A nanobody against a Clostridium conserved domain protein

A leucine at the end of a helix, with a tyrosine just before it and a glycine just after, offers a nonpolar side chain and a backbone open to hydrogen bonding. It belongs to the target, a conserved domain protein from Clostridium, of which this sequence may be one domain. The binder is a nanobody of 116 residues. Every structure and every effect on binding described here is predicted by computation, not measured.

Target sequence: MPNKKIKEEIAMSKRELLKLFQVSQEVGLPLSTIQKHVREGKLKAKKNGREYLVTRIDLNSYLGIESNEDALKKDLEIANLKNKVKTYEYQLKNIKNMINNLDNIIEM

Starting nanobody: EVQLVESGGGLVQAGGSLRLFCAASGFTVSNYAMAWLRQAPGKRREWVALIFKDGSTDYADSVKDRFTISRDNAKNTVSLQMNSLKPEDTAIYFCARYLPYGGMLWGQGTQVTVSS

Modelled complex:
């Protein structure tokens, strides 16, 4: 039961199809460079009519991203830790401001 | 901990050269496509160079034949040799590894300033 739901979510993620323009925008490379890498076989794409389509799996392979559940969990954990660091930085700024306000009030 | 640290930036005259370095920790650079990006004041971050897992490379047209990306797997570093520098190359340079769904991991960046 749990394995089937996880497999379905992975299969749905693996079925995501991107146009070359979308790949260009996501990875920050010029469209002409993406087209070149398709021609060279570095980026696997399937022709669909006038355009090429790239699966999420093939995009991840192109970038060297491990496309498994453990890799996705690690990436989510990194994002969560970065958000936690931002929270701590904000708390320290607020504590510093509180200390400065107390210094201004205390004249005894 | 997964970290990238750029270094080697500085002030250089037009026509000069610099070599940038990127030290990676917490992962092996040869397992990933690695990139250099740059951001000039008031401009969007742009791609400069890419090195694939198999060691093949590609470059933005604006730097082709002047810049060379390479890596040292023993030191777990990526380098960018920049020759024939122009004032237009003035920017903060970032070493990057791709994350899923358009994410990127990069370091603090290293400033390159090219004076005329």
């Amino acid at each position: 039961m749990p394995n089937k739901k996880i497999k379905e979510e992975i299969a749905m993620s693996k079925r995501e199809l991107l146009k070359l323009f979308q790949v260009s925008q996501e990875v920050g490379l010029p469209l002409s460079t993406i087209q070149k890498h398709v021609r060279e076989g570095k980026l696997k794409a399937k022709k669909n009519g006038r355009e090429y389509l790239v699966t999420r799996i093939d995009l991840n392979s192109y970038l060297g991203i491990e496309s498994n559940e453990d890799a996705l969990k690690k990436d989510l954990e990194i994002a969560n830790l970065k958000n936690k660091v931002k929270t701590y930085e904000y708390q320290l700024k607020n504590i510093k401001n509180m200390i400065n306000n107390l210094d201004n009030i205390i004249e005894m | 901990e997964v970290q990238l640290v750029e270094s080697g930036g500085g002030l250089v005259q037009a026509g000069g050269s610099l070599r940038l370095f990127c030290a990676a920790s917490g992962f092996t650079v040869s397992n990933y496509a690695m990139a250099w990006l740059r951001q000039a004041p008031g401009k969007r971050r742009e791609w400069v160079a890419l090195i694939f897992k198999d060691g093949s490379t590609d470059y933005a047209d604006s730097v082709k034949d002047r810049f060379t990306i390479s890596r040292d797997n023993a030191k777990n570093t990526v380098s960018l040799q920049m020759n024939s520098l122009k004032p237009e190359d003035t920017a903060i340079y970032f070493c990057a590894r791709y994350l899923p769904y358009g994410g990127m991991l990069w370091g603090q960046g290293t400033q390159v300033t090219v004076s005329s």

Residues are numbered sequentially along each chain, not by an antibody scheme. The leucine is the target's Leu63, and the site also takes in its Glu26, Val27, Leu29, Lys36, His37, Lys42, Arg56 and Tyr62. The nanobody meets them with its binding loops (CDR1, CDR2 and CDR3) and part of its framework. Each step edits the reference, meaning the best design so far, and is compared with it.

Step 1. The nanobody's aspartate 54 goes to methionine and its tyrosine 98 to leucine. Asp54, in CDR2, forms a salt bridge with the target's Lys42, while Tyr98, in CDR3, lies against Val27 and Leu63 and hydrogen bonds to the Val27 backbone. The pair ranks far lower, with no reliable binding pose. A charge and an aromatic ring disappear together, so neither edit can be blamed alone.

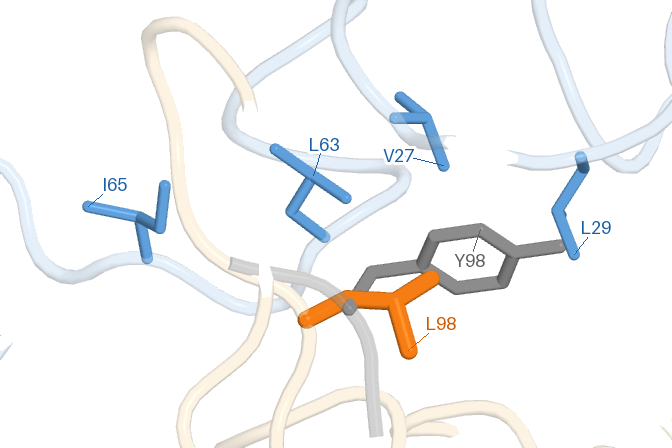
Tyrosine 98 to leucine near Val27, Leu29, Leu63 and Ile65, with the old side chain gray, the new one orange and target residues blue. Here and below, any dashes link polar atoms that lie close in one sampled model; the description keeps to bonds found in a majority of the models.

Step 2. Tyrosine 98 to arginine is the only edit, replacing the ring that rests on the target's Val27 and Leu63. It is predicted to destabilize the complex greatly, and the nanobody can no longer be placed with confidence. These nonpolar neighbors probably cannot compensate a charged group for the water it gives up.

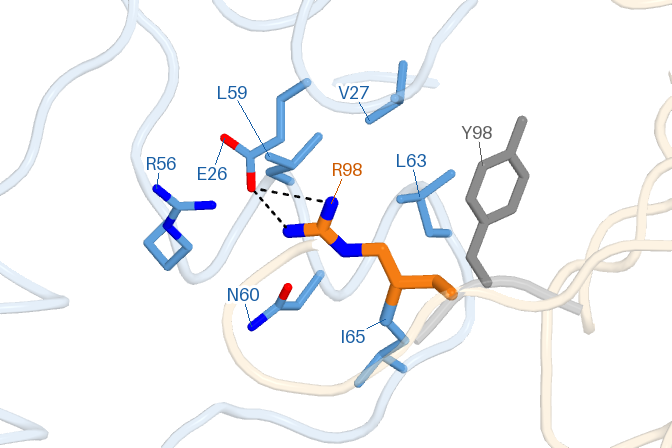
Tyrosine 98 to arginine, with target residues including Val27, Arg56 and Leu63.

Step 3. In CDR2, the edit is leucine 50 to asparagine. The leucine only grazes the target's Leu29, His37 and Tyr62. This design ranks far lower and has no dependable pose. Such light contacts hardly explain the result, though the leucine may help form a nonpolar surface that a polar amide disrupts.

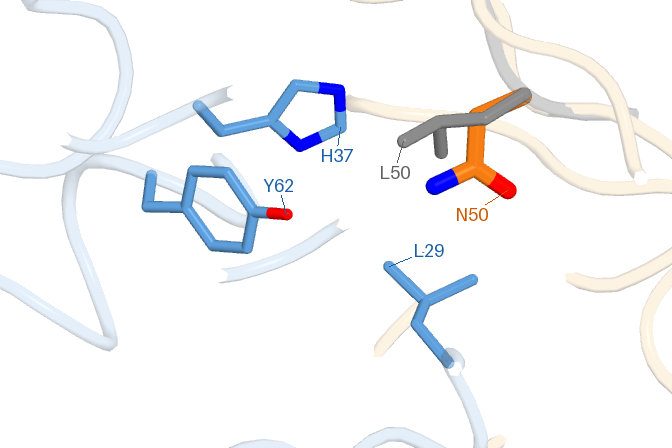
Leucine 50 to asparagine, laid onto the earlier pose beside Leu29, His37 and Tyr62.

Step 4. Tyrosine 101 to serine shortens a CDR3 side chain that hydrogen bonds to the target's Ser13 and leans on Arg56. The edit is predicted to destabilize the complex. Ser101 merely brushes Glu26, the pose shifts, and the nanobody loses its Tyr32 contact with Gly64, its Asp54 salt bridge and its Gly102 backbone bond to Glu26. Serine is probably too short to brace the loop against the target.

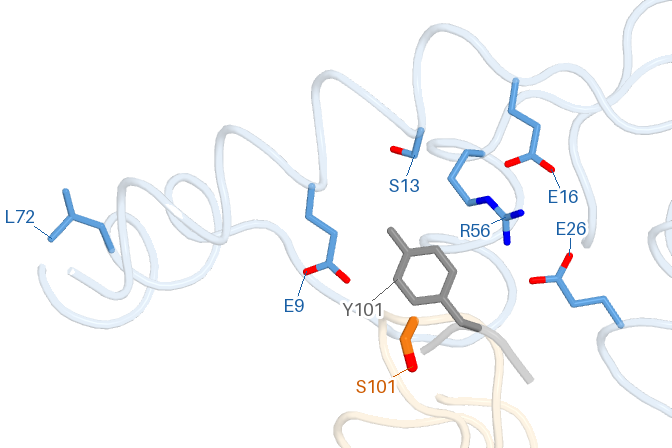
Tyrosine 101 to serine, with target residues including Ser13, Glu26 and Arg56.

Step 5. Next comes tyrosine 101 to arginine, again replacing the partner of the target's Ser13 and Arg56. The ranking is essentially unchanged, and the starting design remains the reference. Arg101 forms a salt bridge with Glu16 but also sits near the positive Arg56. Attraction and repulsion may roughly cancel, while the long side chain preserves the reach that serine lacks.

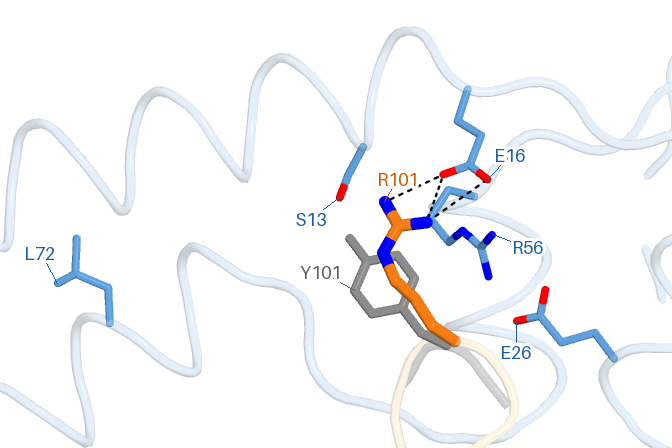
Tyrosine 101 to arginine among Ser13, Glu16, Glu26 and Arg56.

Step 6. Alanine 33 to leucine enlarges a CDR1 residue that touches the target's Leu63 and shares a backbone-to-backbone hydrogen bond with it. The edit is predicted to stabilize the complex, and this design becomes the reference. Leu33 keeps those contacts and reaches Tyr62, while the nanobody's Leu50 settles against Leu29. The Asp54 salt bridge and the Tyr98 hydrogen bond are lost, so fuller nonpolar packing appears to outweigh them.

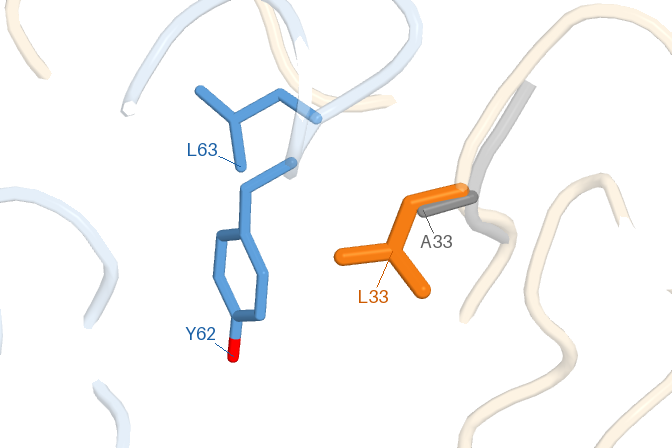
Alanine 33 to leucine beside Tyr62 and Leu63.

Step 7. One position earlier in CDR1, tyrosine 32 to proline removes a ring that lies on the target's Gly64. The result ranks higher and is carried forward with Leu33. Pro32 itself only skims Leu63 and Gly64, but the nanobody's Asn31 gains a hydrogen bond to Glu66 and its Val2 meets Asp75, although its Lys64 comes near the like-charged Lys36. Proline restricts the backbone, so it may hold the loop in a shape that suits its neighbors.

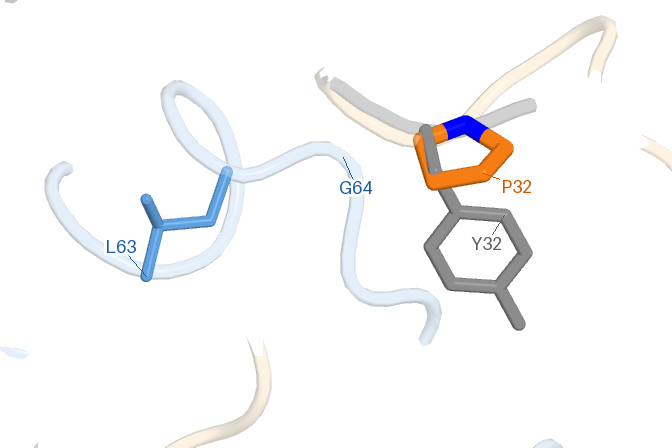
Tyrosine 32 to proline near Leu63 and Gly64, with the old binder laid onto the new pose.

Step 8. Glycine 26 to phenylalanine adds a ring in CDR1, where the glycine has only a glancing contact with the target's Leu72. Predicted stability stays about the same, and the edit is not kept. Phe26 is just as loosely associated with Leu72, so the extra nonpolar surface seems to find nothing to cover.

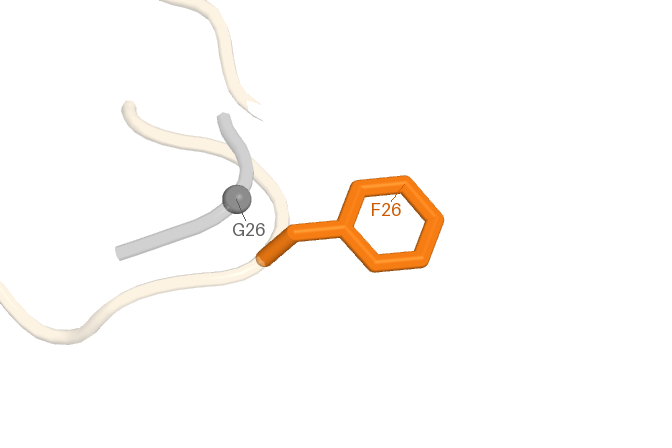
Glycine 26 to phenylalanine, with no target residue close enough to draw.

Step 9. Leucine 33 to isoleucine is combined with phenylalanine 52 to leucine. Leu33 contacts the target's Tyr62 and Leu63, and Phe52, in CDR2, fits against His37, Lys42 and Tyr62. Together they rank lower. Ile33 retains the leucine's contacts, but Leu52 no longer reaches Tyr62. Elsewhere the nanobody's Ser56 and Tyr98 gain hydrogen bonds, while its Trp47 leaves Thr33 and its Tyr101 loses a backbone bond to Glu26. The missing ring is a plausible cause, though neither edit is isolated.

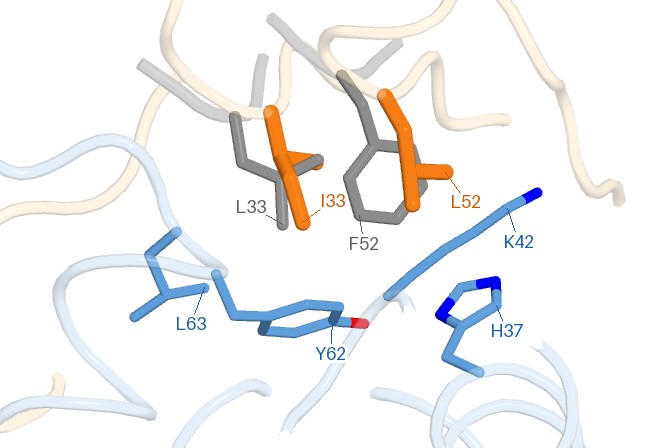
Phenylalanine 52 to leucine and leucine 33 to isoleucine, with His37, Lys42, Tyr62 and Leu63.

Step 10. Glycine 102 to alanine puts a methyl group on a CDR3 residue in faint contact with the target's Glu26. The prediction is a less stable complex. The pose moves, leaving Ala102 just touching Glu77; the nanobody's Tyr101 loses both Glu26 and Arg56, and its Val2 loses Asp75. The loop may need a backbone shape that glycine adopts more easily.

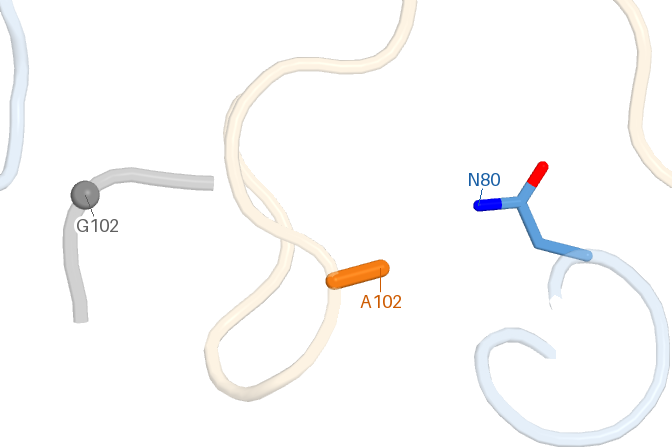
Glycine 102 to alanine near Asn80, with the old binder laid onto the new pose.

Step 11. Leucine 33 to lysine replaces the side chain nestled against the target's Tyr62 and Leu63. The design ranks far lower, and no trustworthy pose emerges. Lysine has ample length, but its charge is probably costly to bury in a spot where leucine improves on alanine.

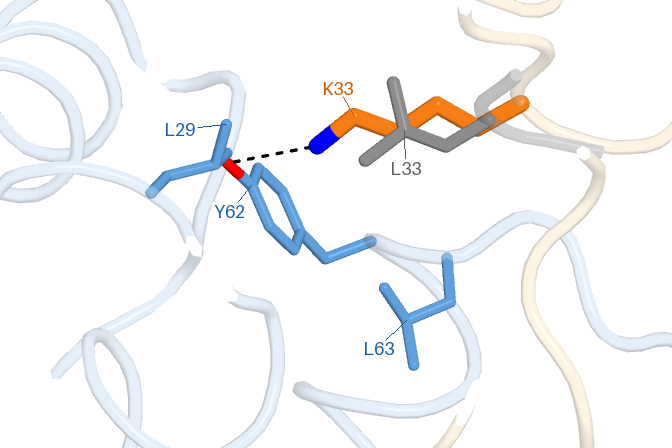
Leucine 33 to lysine near Leu29, Tyr62 and Leu63.

Step 12. CDR3 receives tyrosine 101 to glutamate and leucine 105 to phenylalanine. Tyr101 rests on the target's Arg56 and bonds through its backbone to Glu26, and Leu105 touches Ala79. The combination is predicted to destabilize the complex. Glu101 trades those contacts for a salt bridge with Lys73, Phe105 adds Leu76, and the nanobody's Tyr98 regains its hydrogen bond. These gains may not repay the loss of the hold on Glu26 and Arg56, but the two edits cannot be separated.

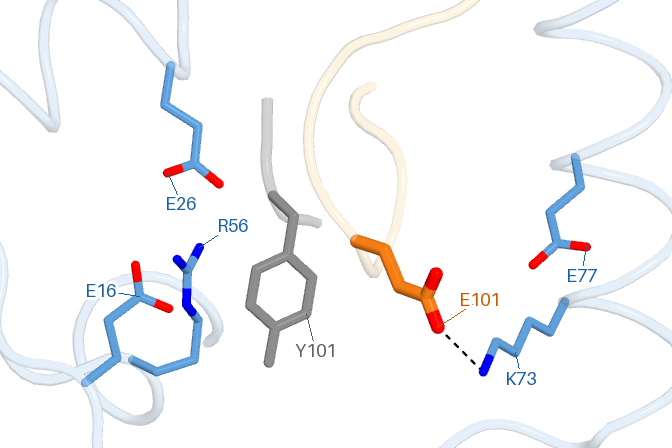
Tyrosine 101 to glutamate, with target residues including Glu26, Arg56 and Lys73.

Step 13. Serine 56 to glycine removes a CDR2 side chain that by now scarcely meets the target's Lys42. The design ranks about level with the reference, which stands. Gly56 has no lasting target contact, suggesting that the serine contributes little.

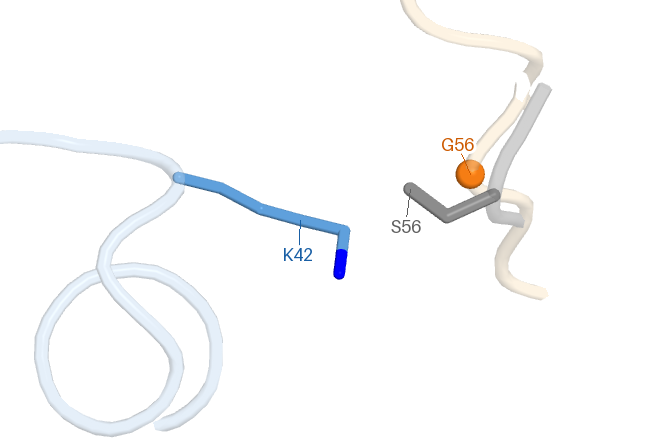
Serine 56 to glycine beside Lys42.

Step 14. In CDR3, proline 100 to glycine takes away a ring that sits against the target's Ile65. Little changes in the ranking, and proline stays. Gly100 makes only light contact with Glu26, Leu63 and Ile65, so neither the proline's packing nor its stiffness seems essential.

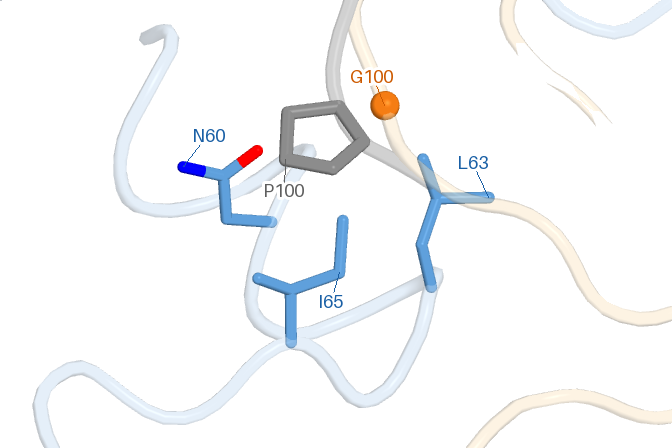
Proline 100 to glycine near Asn60, Leu63 and Ile65.

Step 15. Phenylalanine 52 to leucine is paired with tyrosine 98 to glutamine. Phe52 lies against the target's His37, Lys42 and Tyr62, and Tyr98 against Val27 and Leu63. The design ranks lower. Both replacements keep those partners, and Gln98 hydrogen bonds to the Val27 backbone, but the nanobody's Asp58 nears the like-charged Glu40. As in step 9, which shares Leu52, its Trp47 leaves Thr33 and its Tyr101 loses Glu26. Smaller side chains may fill these spaces less well, though their separate effects are unknown.

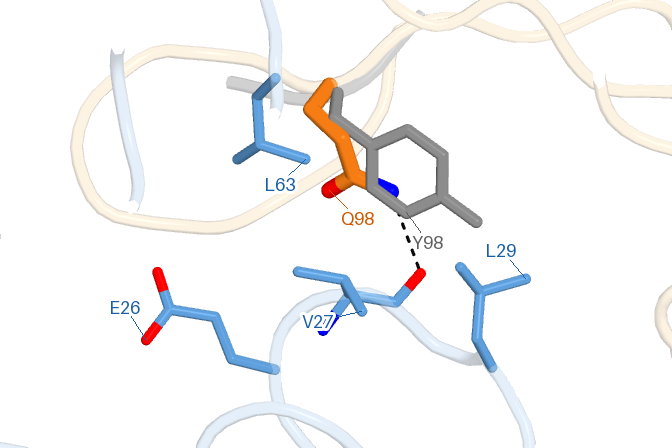
Tyrosine 98 to glutamine among Glu26, Val27, Leu29 and Leu63.

Step 16. Proline 100 and leucine 105, which touch the target's Ile65 and Ala79 respectively, both go to asparagine. These edits are predicted to stabilize the complex, giving a new reference. Asn100 still meets Ile65, while Asn105 has no persistent partner. The pose shifts, and the nanobody's Val2, Leu99 and Trp106 lose Asp75, Leu76 and Asn83. The contacts do not explain the gain, and neither edit can be credited alone.

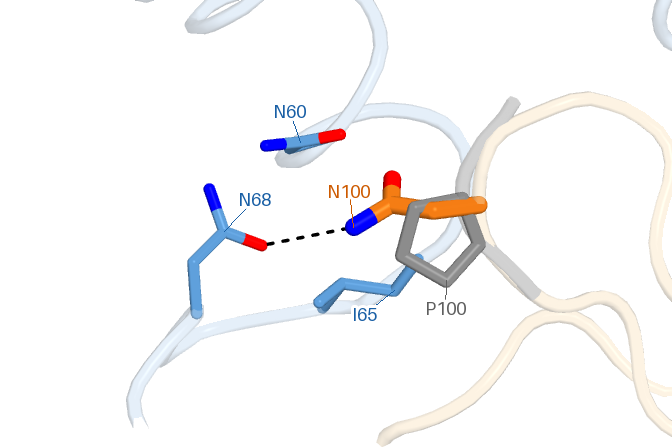
Proline 100 to asparagine near Asn60, Ile65 and Asn68.

Step 17. CDR2 takes leucine 50 to isoleucine and phenylalanine 52 to tyrosine. Leu50 contacts the target's Leu29, and Phe52 its His37, Lys42 and Tyr62. The pair ranks far lower, without a credible pose. Both edits look conservative, but a branch nearer the backbone or an added hydroxyl could each crowd a close-fitting surface.

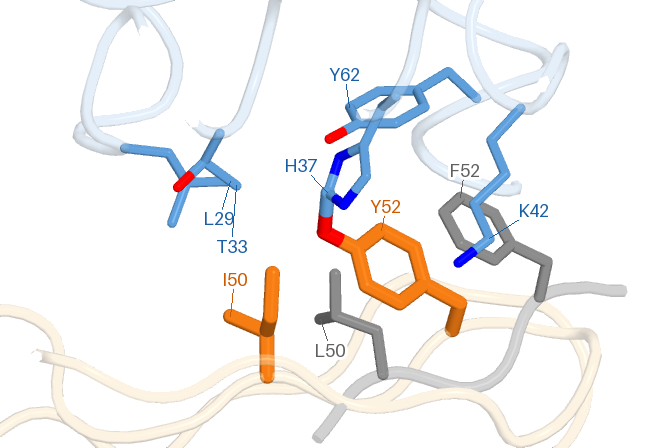
Phenylalanine 52 to tyrosine and leucine 50 to isoleucine, with Leu29, Thr33, His37, Lys42 and Tyr62.

The best design overall comes from step 16 and carries Pro32, Leu33, Asn100 and Asn105. It ranks far higher than the start, and its interface is predicted with confidence.

Final nanobody: EVQLVESGGGLVQAGGSLRLFCAASGFTVSNPLMAWLRQAPGKRREWVALIFKDGSTDYADSVKDRFTISRDNAKNTVSLQMNSLKPEDTAIYFCARYLNYGGMNWGQGTQVTVSS

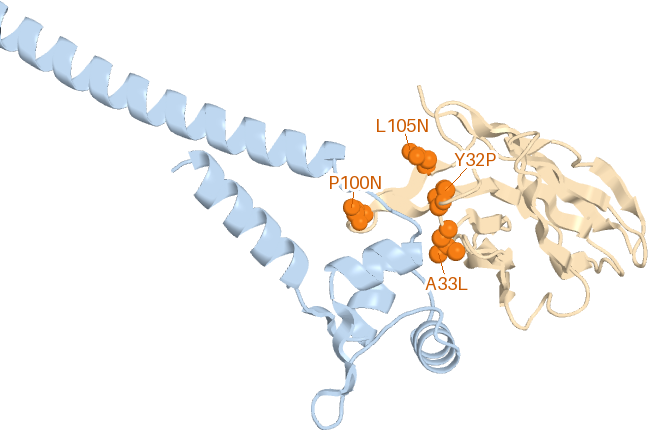
The final complex, with the target pale blue, the nanobody pale orange and side chains that differ from the start as orange spheres.

For this target, the predictions favor a nonpolar, closely fitted center. On the nanobody, that means leucine at 33, against the target's Leu63 and bonded to its backbone; leucine at 50 on Leu29; and tyrosine at 98 over Val27 and Leu63. Phenylalanine at 52, against His37, Lys42 and Tyr62, also appears preferred, although it is only ever changed alongside another residue. The framework's Trp47 covers Leu29, Pro30 and Thr33, and CDR2's Asp58 pairs with Lys36 and His37, but neither is tested by an edit.

Around that center, the predictions favor proline at nanobody position 32, a large side chain at 101 near the target's Arg56, glycine at 102, and asparagines at 100 and 105 taken together. Positions 26 and 56 tolerate the edits tried. They disfavor a positive charge at 33 or 98, a polar amide at 50, and giving up close packing for an extra hydrogen bond or salt bridge.